Fitting an antibody Fv to an acidic helical surface

This site on an HPt domain-containing protein from Caulobacteraceae mixes carboxylates, which are costly to take out of water, with exposed leucines and a neighbouring patch of histidine and tyrosine. An antibody has to accommodate all of them on one largely helical surface. The structures and binding outcomes here are computed predictions, and none comes from an experiment.

Target sequence: MTTADPLAPLRAKFLVRVADDLARLRAADTSMKDRHYIVHRLAGAAGVFGYAGVTDLARDLDDLLLDQGEAPPEAFAELIAALEGLG

Starting Fv: VH: EVKLVESGGGLVAPGGSLKLSCAASGFDISRYSMSWVRQTPEKRLEWVAYIYIKVYATYYPDTVKGRFTISRDNAKNTLYLQMSSLKSEDTAIYYCIRKTYSSVYWGQGTTLTVSS VL: DVLMTQTPLSLPVSLGDQASISCRSSQTLQYRYGDQALEWYLQKPGQSPKLLIYRVNNRSSGVPDRFSGSGSGTDFTLKISRVEAEDLGVYYCFQRADGRNTFGGGTKLEIK

Computed backbone of the complex, before any changes:
């Protein structure tokens, strides 16, 4: 096994976490604080692994949640769709 | 060269209505969250409206909620602030703002005076 | 709901001096994962405000490195290491949290 991709272990952990992220974002009883935690983590992390679409959506949503403390369900639906496309 | 040009300010009696416009150039308004901030005669800055980039969602502080409506016309690349039930406290310079996480562009402002 | 108190209200300086402006919030700004959405703006005479610092200590694009921000919790500081004539004007702090976005009252940086 070569070591040419030093990010591979971190990428694998990120992708494993996405399944949990999706379950939490889909659940009706997940608090806005917990939704924001997920969004904030994605805004900081997804760009490292080249997931520009997820990164852009997460950063915009993170900024909205920071400013307003809430967001419409449609904004989360876009992020959910982008996460479902990772694979 | 991002440019934001507000217009539509003027003198209005208490209880009146007015619609402000903000013509945007150098960027596509549909790709940015936009906001209105006002500066009172006492030089205090107050946020008064926010519109989100991705889906239609608008936000207001309690001081103007129910009286002010932010909107945009993407085809005209123009942001609006519809104001009603105006009070003397609404007297201010109104600035149109394009914001991102790390950058903010302000227009030149347009003045609203609410006076008998 | 979050009151932002700036001191001093007026700060007379000589060119080349260091300047320090304080901003205190009525509540901690450490709400979300340690993040603090504290910003600094400069309004030069006859101009609209411009963003200098975001997230406590990050300089906006094009802002000279003589500007620096610091602080945590309720106490925040903007420093200018060597004041230049172009730095004169009114400085505002601003916090963004849970729809309670508020500005400080301003600090005027002016020549002695």
């Amino acid at each position: 096994m070569t070591t040419a991709d030093p990010l591979a272990p971190l990428r694998a952990k990120f992708l494993v976490r996405v399944a949990d992220d999706l379950a939490r974002l889909r659940a009706a009883d997940t608090s806005m604080k917990d939704r924001h935690y997920i969004v904030h983590r994605l805004a900081g992390a997804a760009g490292v692994f080249g997931y520009a679409g997820v990164t852009d959506l997460a950063r915009d949503l993170d900024d909205l949640l920071l400013d307003q403390g809430e967001a419409p369900p449609e904004a989360f639906a876009e992020l959910i769709a982008a996460l479902e496309g990772l694979g | 060269e991002v440019k934001l040009v507000e217009s539509g300010g003027g003198l209005v009696a208490p209880g009146g209505s007015l619609k402000l416009s903000c013509a945007a150039s150098g960027f596509d308004i549909s790709r940015y969250s936009m906001s209105w901030v006002r500066q009172t005669p006492e030089k205090r800055l107050e946020w008064v409206a926010y519109i989100y980039i991705k889906v239609y969602a608008t936000y207001y502080p309690d001081t103007v909620k129910g009286r002010f409506t932010i909107s945009r016309d993407n085809a005209k690349n123009t942001l609006y602030l519809q104001m009603s039930s105006l009070k003397s406290e609404d007297t201010a310079i109104y600035y149109c703002i394009r914001k991102t996480y790390s950058s903010v562009y302000w227009g030149q402002g347009t003045t609203l005076t609410v006076s008998s | 709901d979050v009151l932002m108190t700036q001191t001093p209200l007026s700060l007379p300086v000589s060119l080349g001096d260091q300047a320090s402006i304080s901003c205190r919030s009525s509540q901690t700004l450490q709400y979300r994962y340690g993040d603090q959405a504290l910003e600094w703006y400069l309004q030069k005479p006859g101009q609209s405000p411009k963003l200098l610092i975001y997230r406590v200590n990050n300089r906006s694009s094009g802002v000279p490195d003589r500007f620096s921000g610091s602080g945590s919790g309720t106490d925040f500081t903007l420093k200018i290491s060597r004041v230049e004539a172009e730095d004169l004007g009114v400085y505002y702090c601003f916090q963004r949290a849970d729809g309670r976005n508020t500005f400080g009252g301003g600090t005027k940086l002016e020549i002695k």

Numbering is sequential along each chain. Antibody residues are marked heavy or light, and unmarked residues are the target's.

In the starting model, CDR-H2 covers Leu61, Leu64 and Pro72, CDR-L1 meets His36, Tyr37 and His40, and CDR-L3 holds the helix end around Asp67. Each round modifies the working design, the best one so far.

Round 1 combines heavy Y50F/Y52V with light G99S and is predicted to lower affinity sharply. Both tyrosines lie against Leu64, and light Gly99 hydrogen-bonds to Asp67, backbone to backbone. The variant cannot be placed reliably, so lost aromatic packing is only one possible cause.

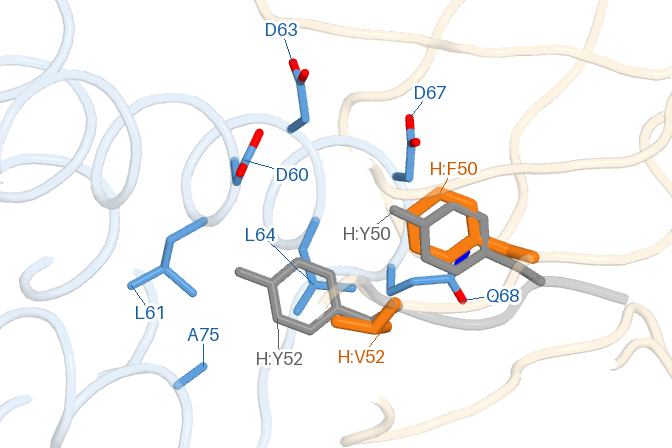
Heavy Y50F/Y52V near Asp60, Leu61 and Leu64, with old side chains gray, new ones orange and target residues blue. The close-ups each come from a single predicted structure, whose polar contacts are dashed; the discussion ignores those that don't recur across predictions.

If heavy A57I is applied, as in round 2, predicted binding goes down. Isoleucine keeps Pro72 and adds Ala75, but heavy Val55 leaves Glu74 and light Arg55 loses its salt bridge to Asp62. The extra bulk may shift the fit, despite new hydrogen bonds elsewhere.

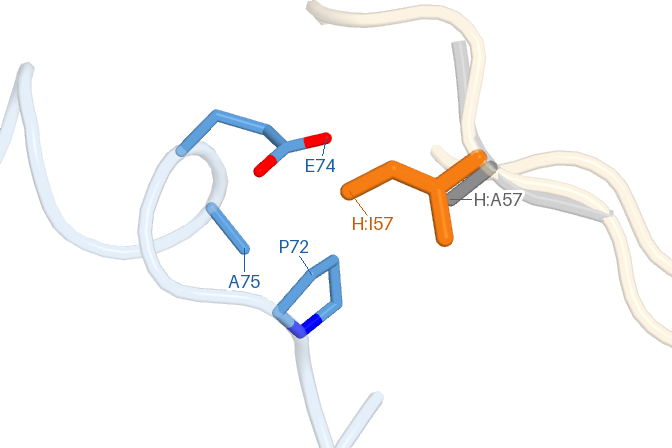
Heavy A57I beside Pro72, Glu74 and Ala75.

Round 3, heavy A57I with light Y33R/D98R, seems to hurt modelled binding. Light Tyr33 rests on His36, Tyr37 and His40 and bonds to the target backbone, whereas arginine only grazes Tyr37. Light position 98 also loses its backbone bond to Leu66. Since heavy A57I is unfavorable alone, the light chain's share is uncertain.

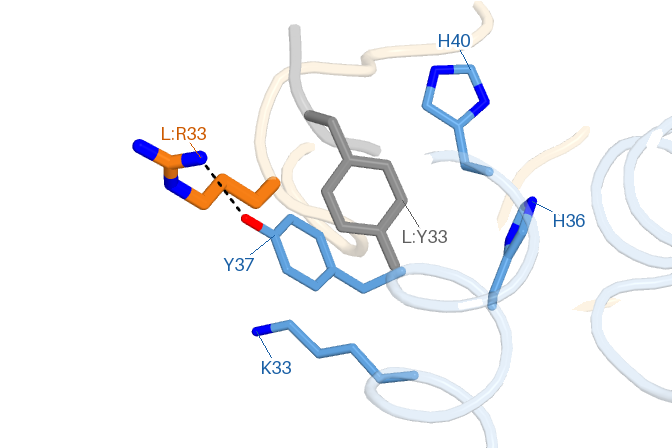
Light Y33R near Lys33, His36, Tyr37 and His40.

Following light D35L/R96L/D98N in round 4, predicted binding is severely impaired. Leucines can reproduce neither the hydrogen bond from light Asp35 to His40 nor the salt bridges from light Arg96 to Asp63 and Asp67. That is a plausible cause, though no dependable pose emerges.

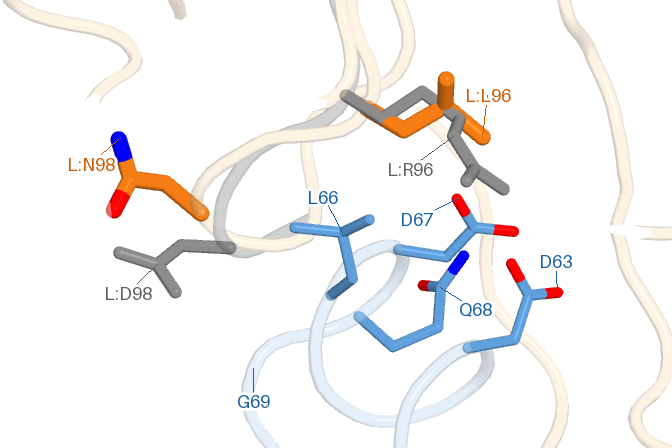
Light R96L/D98N laid onto the earlier pose, near Asp63, Leu66 and Asp67.

Round 5, heavy Y52W with light R96K/A97S, is predicted to enhance affinity. The tryptophan retains Asp60, Leu61 and Leu64, reaches Ala75 and hydrogen-bonds to the Asp60 backbone. Light Lys96 keeps the Asp67 salt bridge but gives up Asp63, and light position 97 stays peripheral. Heavy Lys54 also picks up Glu78. The broad indole is an attractive explanation, although it is not tested alone. All three substitutions enter the working design.

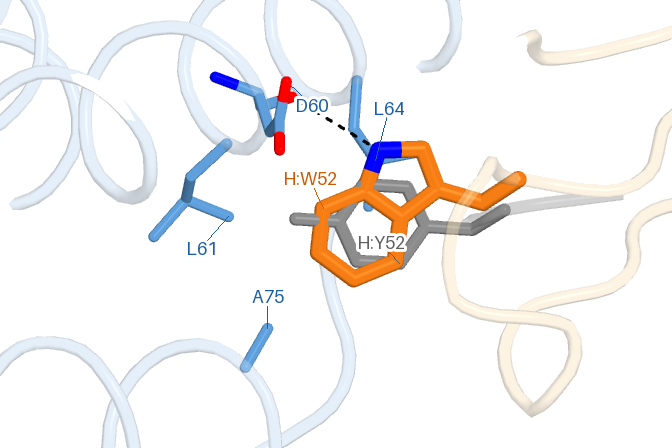
Heavy Y52W among Asp60, Leu61, Leu64 and Ala75.

When heavy Y101R is added in round 6, predicted binding goes up. This CDR-H3 tyrosine scarcely reaches Asp63, while arginine forms salt bridges with both Asp62 and Asp63. A long cationic side chain seems well suited to these adjacent carboxylates, and it is carried forward.

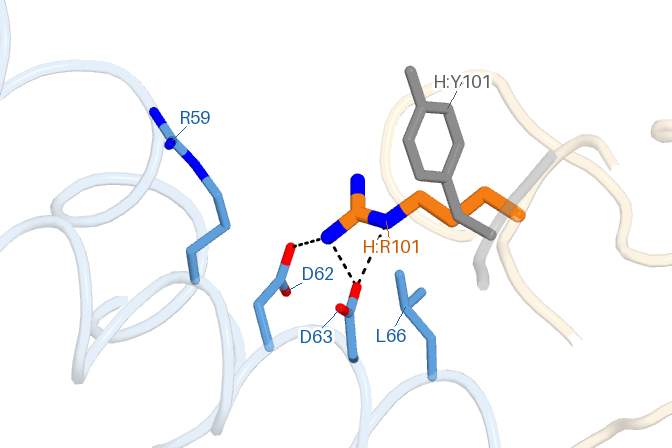
Heavy Y101R near Arg59, Asp62, Asp63 and Leu66.

Round 7 puts heavy A57I into this new background, where it appears to hurt predicted binding. Isoleucine adds Leu64 and Ala75 to its Pro72 contact, but heavy Tyr50 loses Asp67 and heavy Tyr56 loses Pro72. The local gain apparently comes at its neighbours' expense.

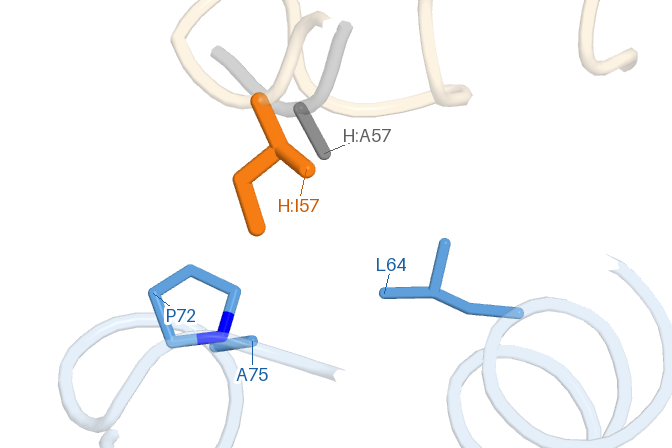
Heavy A57I beside Leu64, Pro72 and Ala75.

After heavy W52M in round 8, computed binding is greatly impaired, and there is no trustworthy pose. Methionine is hydrophobic but lacks the flat ring that covers Leu61 and Leu64 and the donor for the Asp60 backbone. Hydrophobicity alone seems insufficient here.

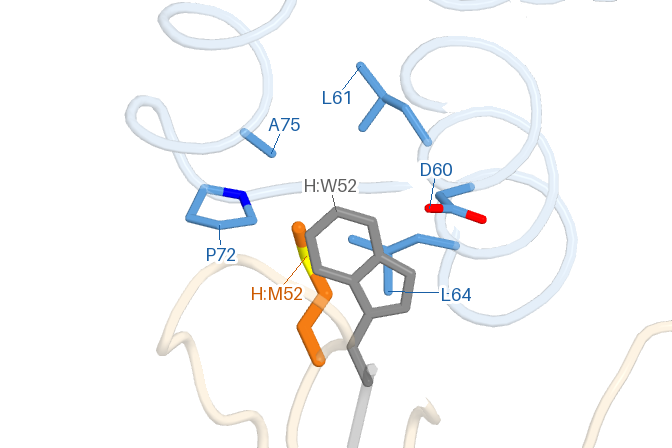
Heavy W52M near Asp60, Leu61, Leu64 and Ala75.

Round 9, heavy K99R with light R32L/D98K, is predicted to preserve affinity. Heavy position 99 has no stable contact either way, and light position 98 remains marginal. Light Leu32 trades arginine's hydrogen bond to His36 for packing along Lys33, His36 and Tyr37, while light Tyr31 bonds to His36, perhaps compensating. The working design stays.

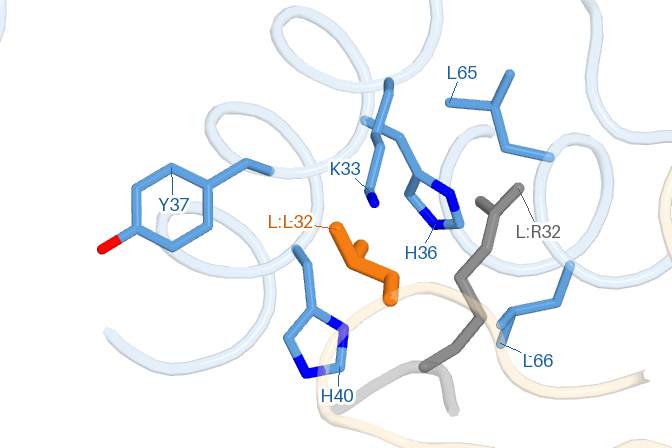
Light R32L near Lys33, His36, Tyr37 and Leu66.

With heavy I53K/A57I and light R32L in round 10, predicted binding stays flat. Heavy Lys53 gains salt bridges to Asp60 and Asp63. Heavy Ile57 spreads over Pro72, Glu74 and Ala75 as heavy Tyr56 loses contacts there, and light Leu32 gives up the His36 hydrogen bond. Gains and losses may cancel, and nothing is kept.

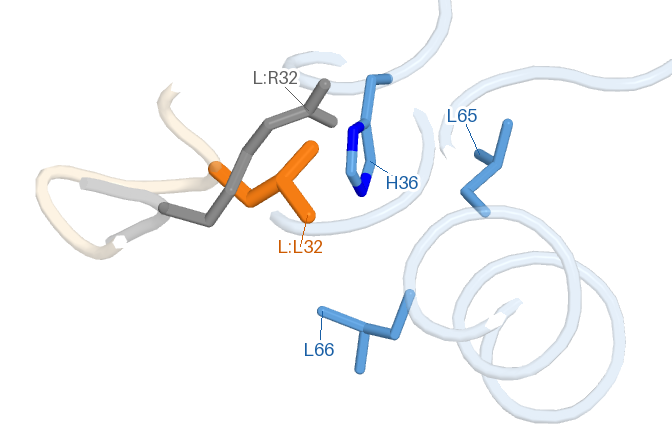
Light R32L beside His36, Leu65 and Leu66.

Heavy S102D, in round 11, seems not to matter for modelled binding and is not adopted. Neither serine nor aspartate engages the target consistently, which probably explains why this acidic site tolerates the added negative charge.

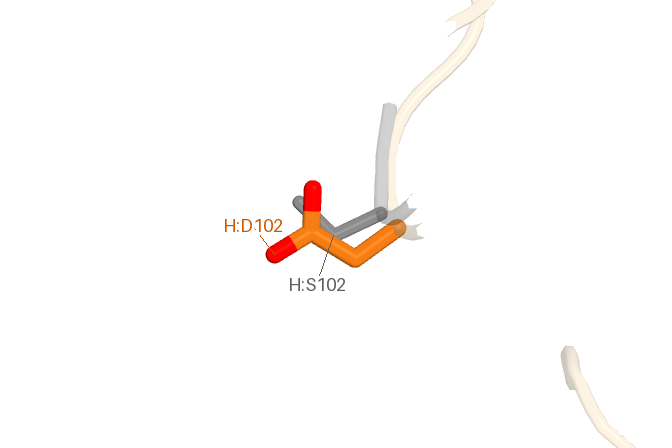
Heavy S102D, with no target residue close enough to draw.

Following heavy R101I with light Y33T/G99S in round 12, predicted binding is much weaker. Heavy Ile101 forfeits the Asp62 and Asp63 salt bridges. Light Thr33 still touches Tyr37 and His40 but loses the hydrogen bonds to the target backbone, and light Ser99 loses glycine's backbone bond to Gln68. Any of these could contribute.

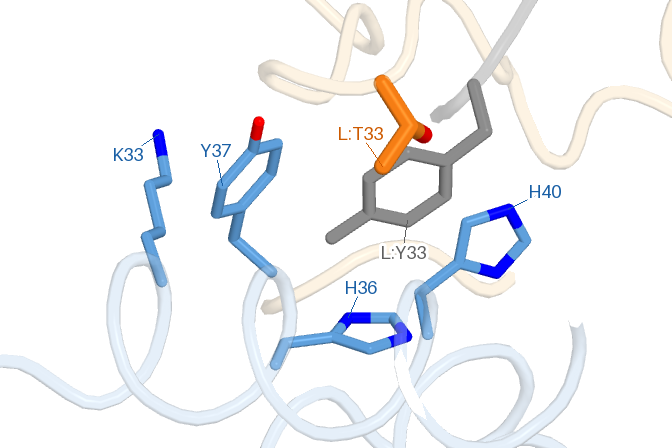
Light Y33T near His36, Tyr37 and His40.

Round 13 tests light R32L alone, and it is predicted to be neutral for affinity. Leucine stays against Leu66 and lets go of His36, so arginine's hydrogen bond there looks dispensable. The working design is unchanged.

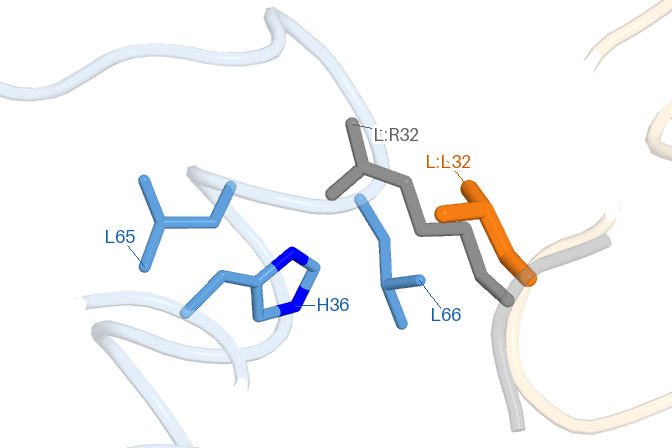
Light R32L with His36, Leu65 and Leu66.

If heavy W52S/R101A and light Y33T are applied, as in round 14, predicted binding falls steeply. Small side chains replace the indole on Leu64, the charge at Asp62 and Asp63, and the ring on the histidine patch. No reliable complex is available to apportion the loss.

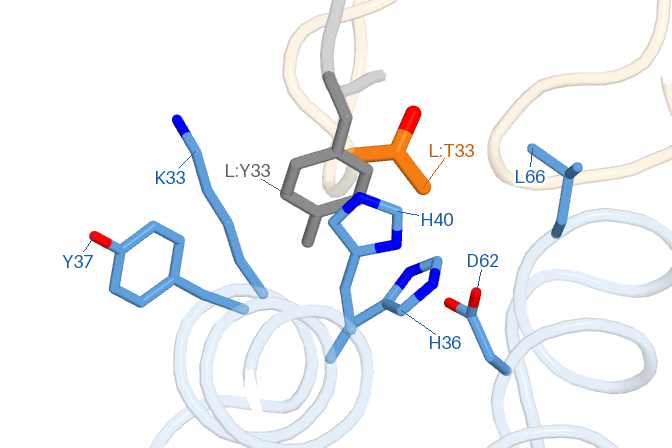
Light Y33T near Lys33, His36, Tyr37 and His40.

Round 15, heavy Y56D/R101F with light N101L, seems to hurt computed binding badly, leaving the pose uncertain. Heavy Tyr56 covers Pro72, Glu74 and Ala75, where aspartate would face a like charge, and heavy Phe101 cannot pair with carboxylates. Light Asn101 only skirts Asp67 and Gln68, though its replacement could also matter.

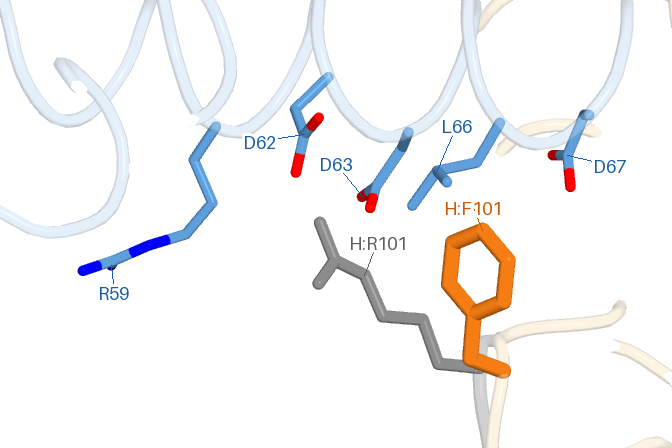
Heavy R101F laid onto the earlier pose, near Asp62, Asp63 and Leu66.

After heavy Y56L with light Y33S/D98S in round 16, predicted binding is impaired. Heavy Leu56 no longer holds the stretch around Pro72, light Ser33 retains only His40, and light position 98 stays at the margin. The two missing rings are the likeliest explanation.

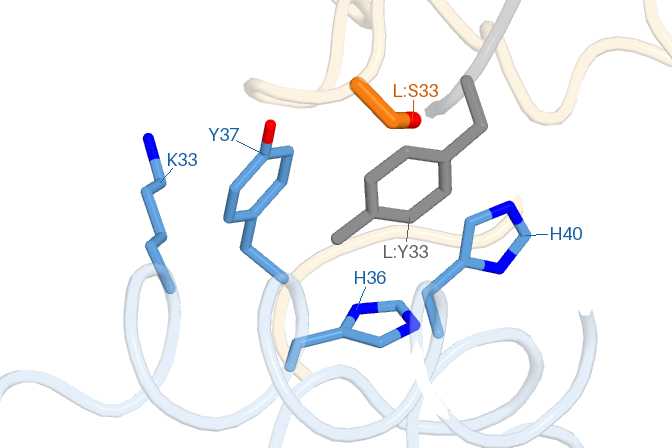
Light Y33S beside His36, Tyr37 and His40.

Round 17, heavy W52F/R101H with light N101H, is predicted to lower affinity greatly. Heavy Phe52 has no side-chain donor for the Asp60 backbone, and a mostly neutral heavy His101 should pair poorly with Asp62 and Asp63. Without a credible pose this remains inference, and the light substitution's part is unknown.

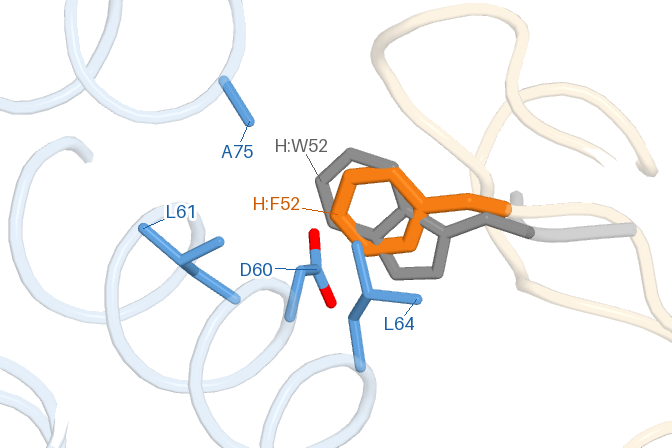
Heavy W52F among Asp60, Leu61, Leu64 and Ala75.

The best design overall is the one from round 6, carrying heavy Y52W/Y101R and light R96K/A97S. It is predicted to bind far better than the start, with moderate confidence in the modelled interface.

Final Fv: VH: EVKLVESGGGLVAPGGSLKLSCAASGFDISRYSMSWVRQTPEKRLEWVAYIWIKVYATYYPDTVKGRFTISRDNAKNTLYLQMSSLKSEDTAIYYCIRKTRSSVYWGQGTTLTVSS VL: DVLMTQTPLSLPVSLGDQASISCRSSQTLQYRYGDQALEWYLQKPGQSPKLLIYRVNNRSSGVPDRFSGSGSGTDFTLKISRVEAEDLGVYYCFQKSDGRNTFGGGTKLEIK

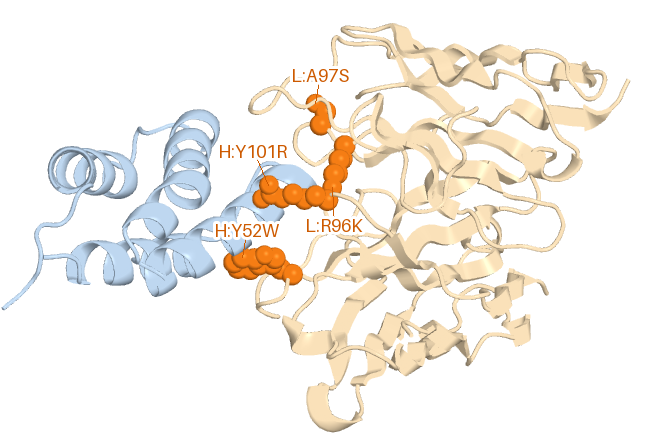
The final complex, with the target pale blue, the antibody pale orange and the changed side chains as orange spheres.

The predictions favor a broad aromatic over Leu61 and Leu64 and a positive charge beside Asp62 and Asp63. Heavy Trp52 and heavy Arg101 fill these roles, and each is supported by a single substitution. Around them, heavy Tyr50 and heavy Tyr59 also cover Leu64, and light Lys96 pairs with Asp67. Combined substitutions suggest, less firmly, keeping light Tyr33 on the histidine patch, heavy Tyr56 near Pro72 and light Gly99 against the Gln68 backbone.

The models argue against trading those rings for smaller or aliphatic side chains, and against removing the charge at heavy position 101. They prefer alanine to isoleucine at heavy position 57, even though isoleucine touches more of the target. Light position 32 and heavy position 102 tolerate the replacements tried, but offer no predicted gain from them.